The target is a DUF5133 domain-containing protein from Streptomyces.

Target sequence: MLMAHPAVLEELLRRYEELRSRYSGGDEGLARSLEDVTYTLCVSTGTRDIAAALVVAREQLRRSVPRGKAPASASVPA

Starting minibinder: SPAVDHLLWAAKTFKRRMEEGPKATLILTFYAIEEMYADIMENVKLTPGDKKTMEEIEKLIDETRKLVEAAIAAAN

A model of the two together, with the target as the first chain:
């Protein structure tokens, strides 16, 4: 398997979102933490780009949710 | 091979980041890199070029294992 376990992906996404929301530029500690989580997400999802990594990770988590049904949000909007 | 190319990138980037400063998150990444190496060796049909790349990856893993072990020891 070239992708990390869903529990690991969930934790990485949570950390990414937290760091992303806190980062306002100029904080080198937050910038480095964000870069490392970004890198780890890319490694764990088989991607080279954070936008791709987020798509893959979120889709993987949606498929691993203990429900037997696709999300209702897949319905066509008006 | 896309999987081999991805792992080479991951291993090279891992070395650079560990040299810039070890972080707990990167320890998890190291174990993921090791697992991907084993998966490729077991499941992927390798061309001669891929085999040479896998040798380079193995060297990078071996080099960085020492950095990971030192980081773990420092955290304890």
């Amino acid at each position: 398997m070239l992708m990390a376990h869903p529990a690991v992906l969930e934790e990485l996404l949570r950390r990414y979102e937290e760091l992303r929301s806190r980062y306002s530029g100029g904080d080198e500690g937050l910038a480095r933490s964000l870069e490392d989580v970004t890198y780890t997400l890319c490694v764990s999802t088989g991607t080279r780009d954070i936008a791709a990594a987020l798509v893959v990770a979120r889709e993987q988590l949606r498929r691993s949710v203990p429900r037997g049904k696709a999300p209702a949000s897949a319905s066509v909007p008006a | 091979s896309p999987a081999v190319d991805h792992l080479l990138w991951a291993a090279k980037t891992f070395k650079r980041r560990m040299e810039e400063g070890p972080k707990a998150t990167l320890i998890l990444t190291f174990y993921a890199i090791e697992e991907m190496y084993a998966d490729i060796m077991e499941n992927v049909k390798l061309t001669p070029g891929d085999k040479k790349t896998m040798e380079e990856i193995e060297k990078l893993i071996d080099e960085t294992r020492k950095l990971v072990e030192a980081a773990i020891a420092a955290a304890n």

None of these binders was made or tested, so every structure and binding effect described here is a prediction.

We begin with H6V, in the binder's first helix. The histidine lay against the target's V43, G46 and T47 and hydrogen-bonded to the backbone of V43. This mutant was predicted to bind worse than the starting design, our initial reference. It could not be placed on the target with confidence, so we can only suspect that valine was too short to cover this patch.

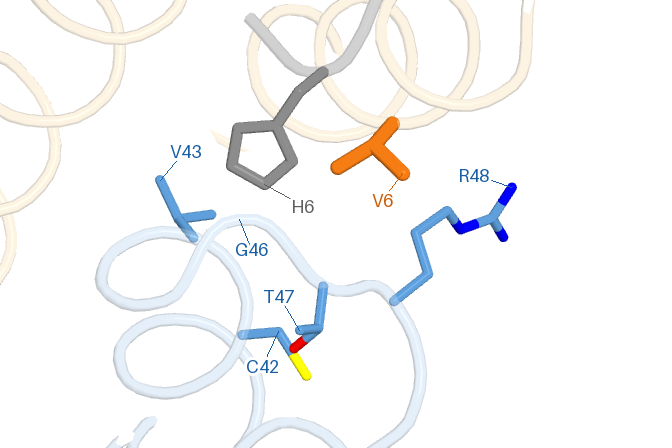
H6V beside target V43, G46 and T47, with the old side chain in gray, the new one in orange and target residues in blue. Throughout, dashed lines are the polar contacts of just the one model drawn; the text counts only contacts that most of the models share.

H6F replaced the same histidine with phenylalanine, and was predicted to be neutral. The new ring gave up the hydrogen bond but covered target V43, G46 and T47 and reached R48. A flat ring may therefore matter more here than that particular bond. The reference kept its histidine.

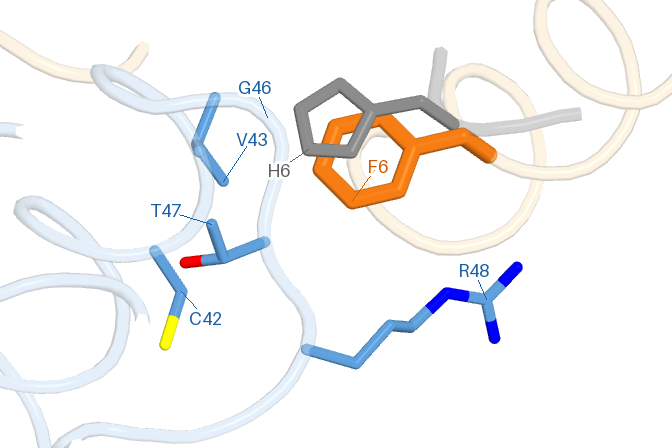
H6F with target V43, G46, T47 and R48.

The next mutant paired H6D with E20R, at a first-helix glutamate that had no lasting contact with the target. The pair was predicted to be deleterious. No reliable bound arrangement emerged, and this mutant alone could not tell us which mutation was responsible.

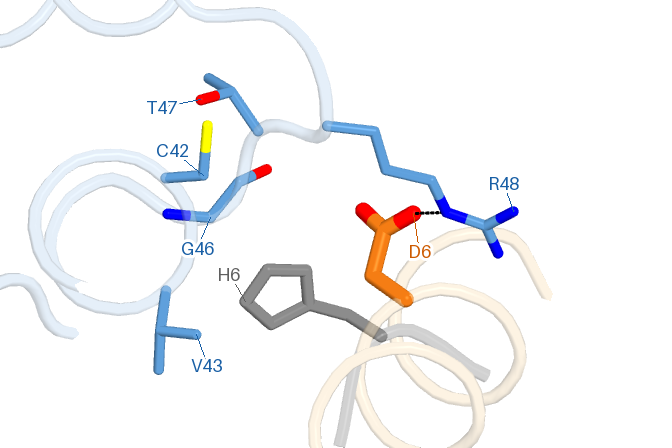
H6D, from the double mutant, near target V43, G46 and T47.

Then came H6D by itself, again removing the ring beside target V43. It was predicted to bind more weakly than the reference, and its placement was again uncertain. Aspartate was thus enough to do harm, perhaps because a short, charged side chain covers little surface and is costly to withdraw from water.

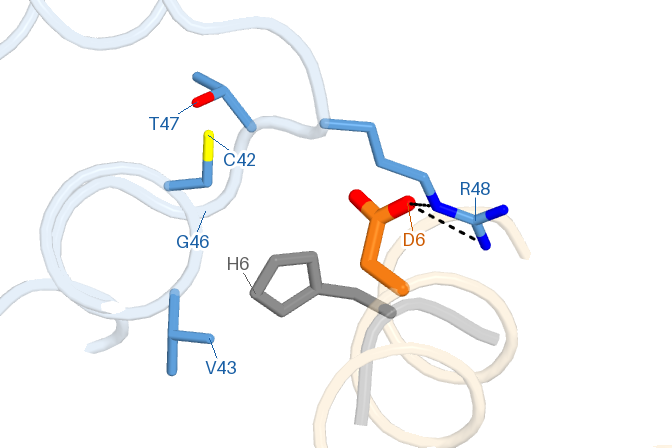
H6D alone, near target V43, G46 and T47.

In the binder's second helix, M36 rested on target L2 and V43. M36Q was combined with V44M, at a loop position with no steady hold on the target. This mutant was predicted to bind better and became the reference. Binder Q36 hydrogen-bonded to the backbone of target V43, while binder H6 moved its hydrogen bond to the backbone of target T47. Binder M44 stayed uninvolved, making glutamine the likelier contributor, though the pairing left that open.

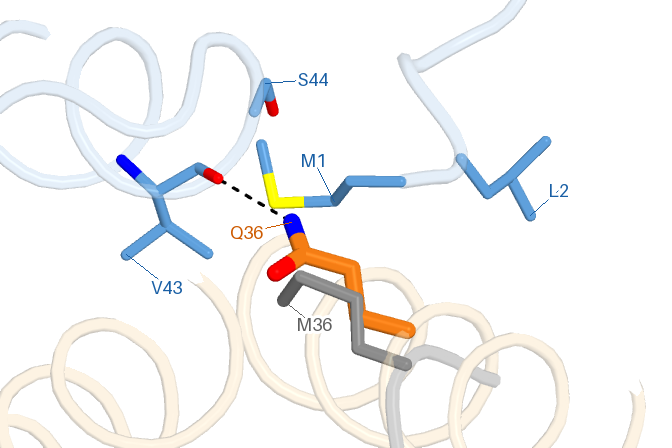
M36Q with target M1, L2, V43 and S44.

F14L and T29A came together. In the binder's first helix, F14 touched target Y39 and made a backbone hydrogen bond with it; in the second, T29 touched target Y39, T40 and V43 and hydrogen-bonded to T40. The mutant was predicted to bind far more tightly, and both mutations entered the reference. Leucine preserved the phenylalanine's contacts, and alanine still met target Y39 and T40, without the hydrogen bond. Meanwhile binder T25 gained a backbone hydrogen bond with target T40, and binder I33 settled against target V43. Smaller side chains may have let the helices sit closer, but neither mutation can take the credit alone.

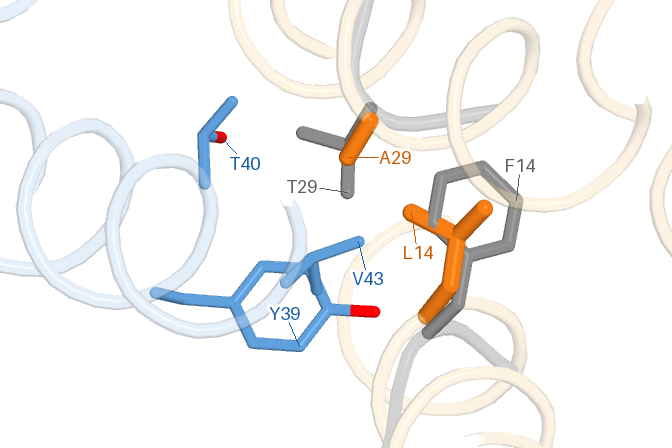
T29A and F14L around target Y39, T40 and V43.

Farther along the second helix, D39W replaced an aspartate that leaned on target L2. The change was predicted to be tolerated, with no clear gain, and was not kept. Tryptophan reached target M1 as well as L2, but binder Q36 lost its hydrogen bond to target V43, so the effects may have cancelled.

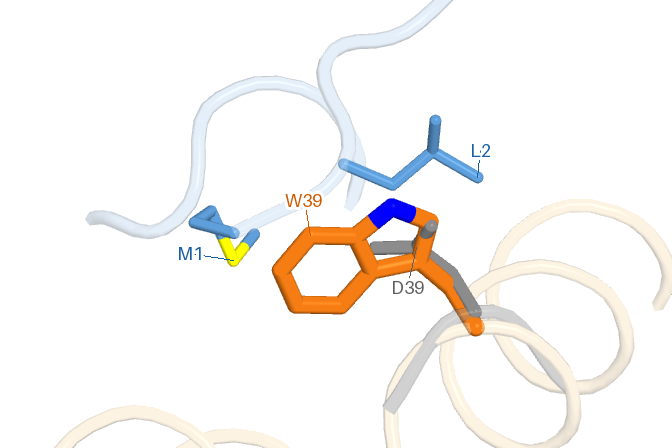
D39W beside target M1 and L2.

What about L14A, which shortened the leucine lying against target Y39? It was predicted to bind about as well as the reference, which retained leucine. The side-chain contact disappeared while the backbone hydrogen bond survived, suggesting that bulk here contributed little.

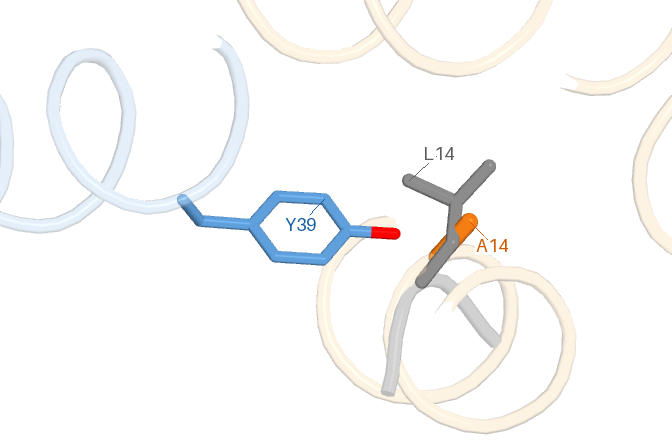
L14A next to target Y39.

Another mutant restored phenylalanine beside target Y39 with L14F and added I33T, at the second-helix isoleucine touching target V43. Together they were predicted to be damaging. Phenylalanine made the same contacts as leucine, whereas threonine only grazed target V43. Lost hydrophobic packing is a plausible cause, although the returning ring could also have contributed.

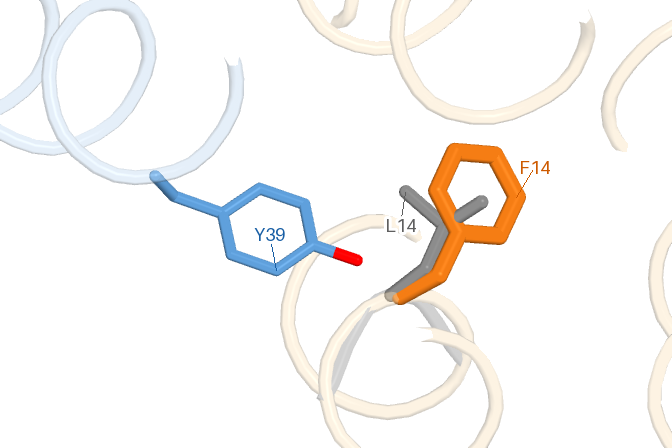
L14F next to target Y39.

Now consider R17I with L28S. The binder's R17, in the first helix, formed a salt bridge with target D36 and lay along Y39, close to the like charge of target R32. Binder L28, in the second helix, only brushed target L12 and T40. This mutant was predicted to bind worse. Isoleucine lost the salt bridge and scarcely reached target Y39, serine skimmed target T40, and binder L14 lost its backbone hydrogen bond. A looser grip around the target's tyrosine may explain the result.

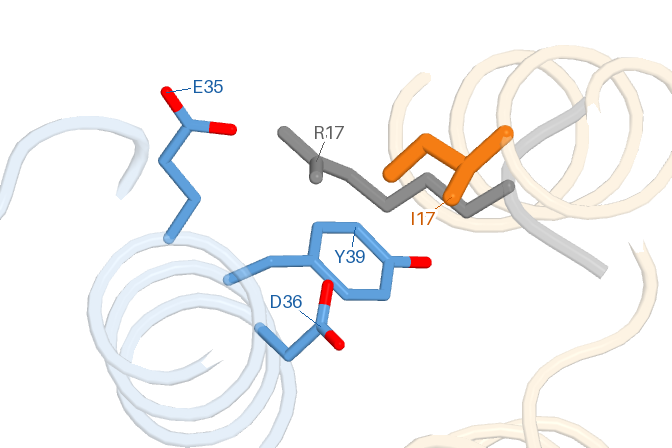
R17I with target E35, D36 and Y39.

R17T changed the same arginine, this time alongside L26I, at a second-helix leucine that sat against target D36 and Y39. The combination was predicted to be strongly deleterious. Isoleucine kept both of the leucine's partners, but threonine made no lasting contact, and binder W9 came away from target C42. Losing the arginine's reach probably hurt, and two side chains branched near the backbone may also have suited the helices poorly.

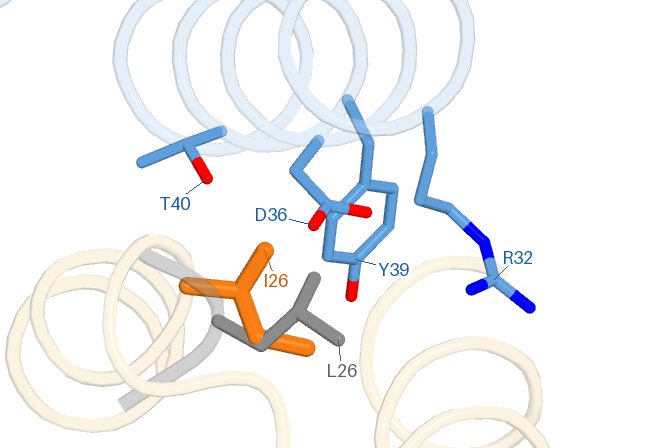
L26I among target R32, D36, Y39 and T40.

R17D reversed that arginine's charge, while E35I replaced a second-helix glutamate at the fringe of target L2. Compared with the reference, the mutant was predicted to bind more weakly. Isoleucine now rested on target L2, but aspartate found no stable partner, and binder W9 again lost target C42. A short acid seems a poor match for the target's acidic E35 and D36, though its effect was not isolated.

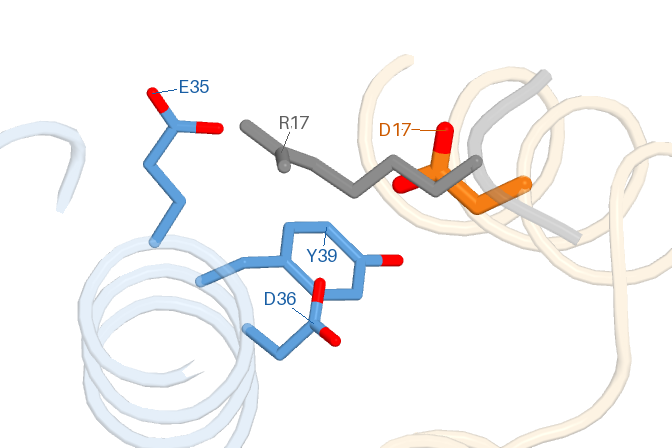
R17D with target E35, D36 and Y39.

Q36M put methionine back where the binder's glutamine hydrogen-bonded to the backbone of target V43. The reversal was predicted to be damaging. Methionine still touched that valine but could not supply the bond. Because binder M44 stayed in place, this comparison isolated the glutamine's benefit, which probably came from giving a target backbone group a polar partner.

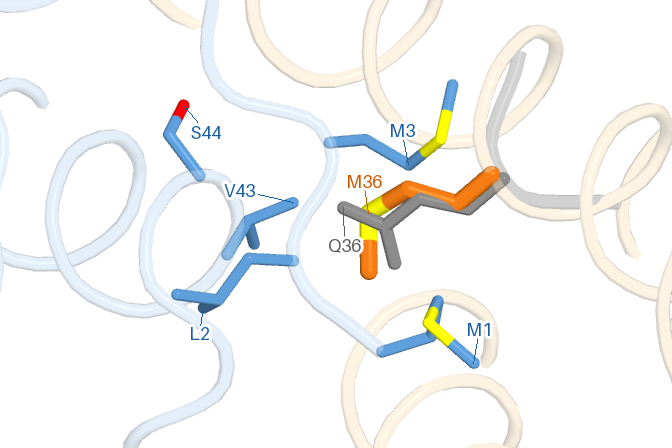
Q36M near target L2, V43 and S44.

In the loop between the binder's first two helices, K23 made only glancing contact with target R32, S33 and D36. K23S was predicted to be advantageous, and this mutant became the reference. Serine hydrogen-bonded to target D36, and binder R17 added a salt bridge with target E35. A small hydroxyl may fit here more readily than a flexible lysine, and it avoids placing positive charge near target R32.

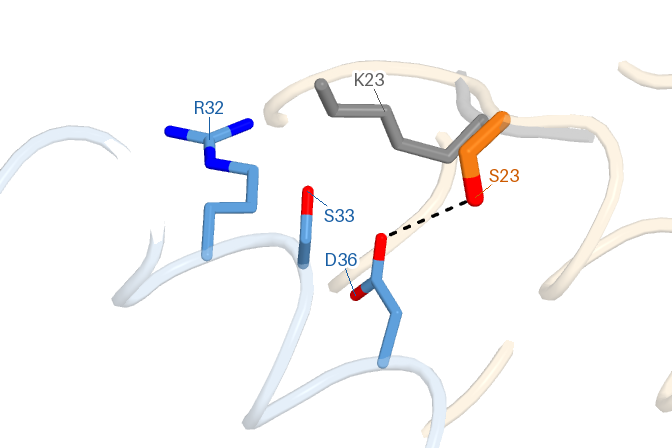
K23S beside target R32, S33 and D36.

On that background, R17M replaced the arginine that now paired with target E35 and D36 and touched Y39. The mutation was predicted to be neutral, and arginine stayed. Methionine lost the salt bridges yet lay against all those residues and made a backbone hydrogen bond with target R32. Considering the earlier mutants with isoleucine, threonine and aspartate, length and flexibility may matter more here than charge.

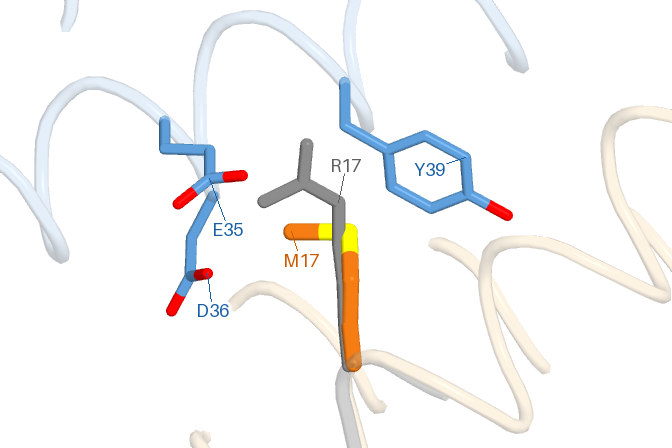
R17M with target E35, D36 and Y39.

L26Y put an aromatic ring in place of the leucine against target D36 and Y39. This mutant was predicted to bind far worse. Tyrosine kept those contacts and even hydrogen-bonded to target D36, but binder T25 lost its backbone hydrogen bond with target T40. The contacts hardly explain so large a drop; possibly the ring wedged the helices apart.

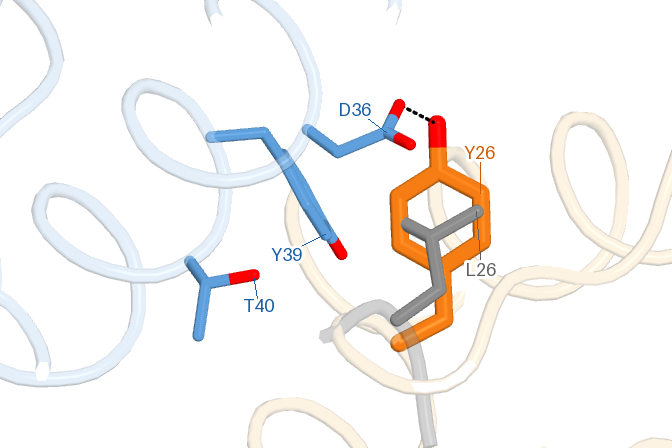
L26Y among target D36, Y39 and T40.

L26K changed that leucine again, together with A29H, at the alanine facing target Y39 and T40. The pair was predicted to be deleterious. Lysine lost target Y39 and hardly met D36, while histidine touched target Y39 and hydrogen-bonded to T40. Binder D5 and L14 lost their backbone hydrogen bonds, and binder R17 its salt bridge with target E35. Added charge and bulk may have shifted the whole binder, though their effects could not be separated.

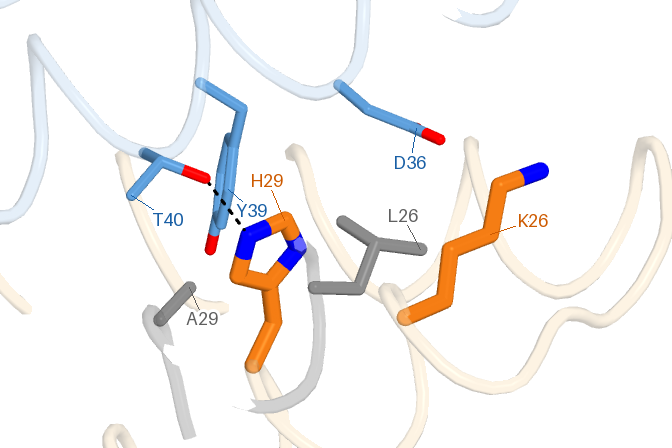
A29H and L26K among target D36, Y39 and T40.

The best design overall was therefore the reference carrying F14L, K23S, T29A, M36Q and V44M. It was predicted to bind far better than the start, with a confidently modelled interface.

Its sequence: SPAVDHLLWAAKTLKRRMEEGPSATLILAFYAIEEQYADIMENMKLTPGDKKTMEEIEKLIDETRKLVEAAIAAAN

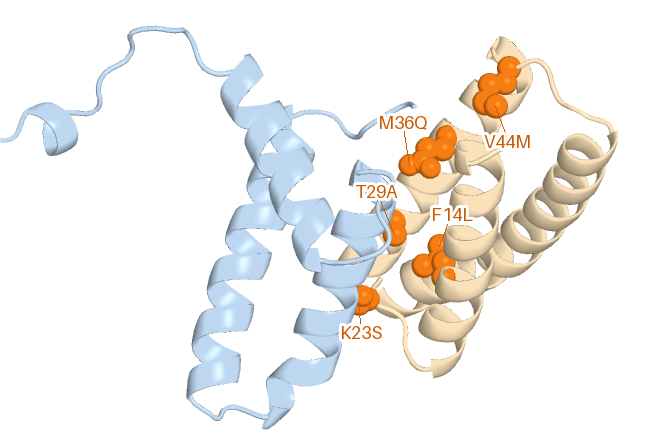
The final complex, with the target in pale blue, the binder in pale orange and side chains that differ from the start as orange spheres.

So what does this target want? The predictions favor surrounding its Y39 with binder W9, A10, T13, L14, R17, L26 and A29, with binder I33 covering its V43. On the binder, they favor a flat ring at position 6, a long, flexible side chain at 17 and leucine at 26. Compact residues at 14 and 29 and a hydrophobic one at 33 also look preferable, although that evidence came largely from paired mutations. At the edges, the predictions favor well-placed hydrogen bonds, from binder S23 to target D36 and from binder Q36 to the backbone of target V43. They argue against valine or aspartate at binder position 6, tyrosine at 26 and, less certainly, short side chains at 17 or added charge and bulk at 26 and 29.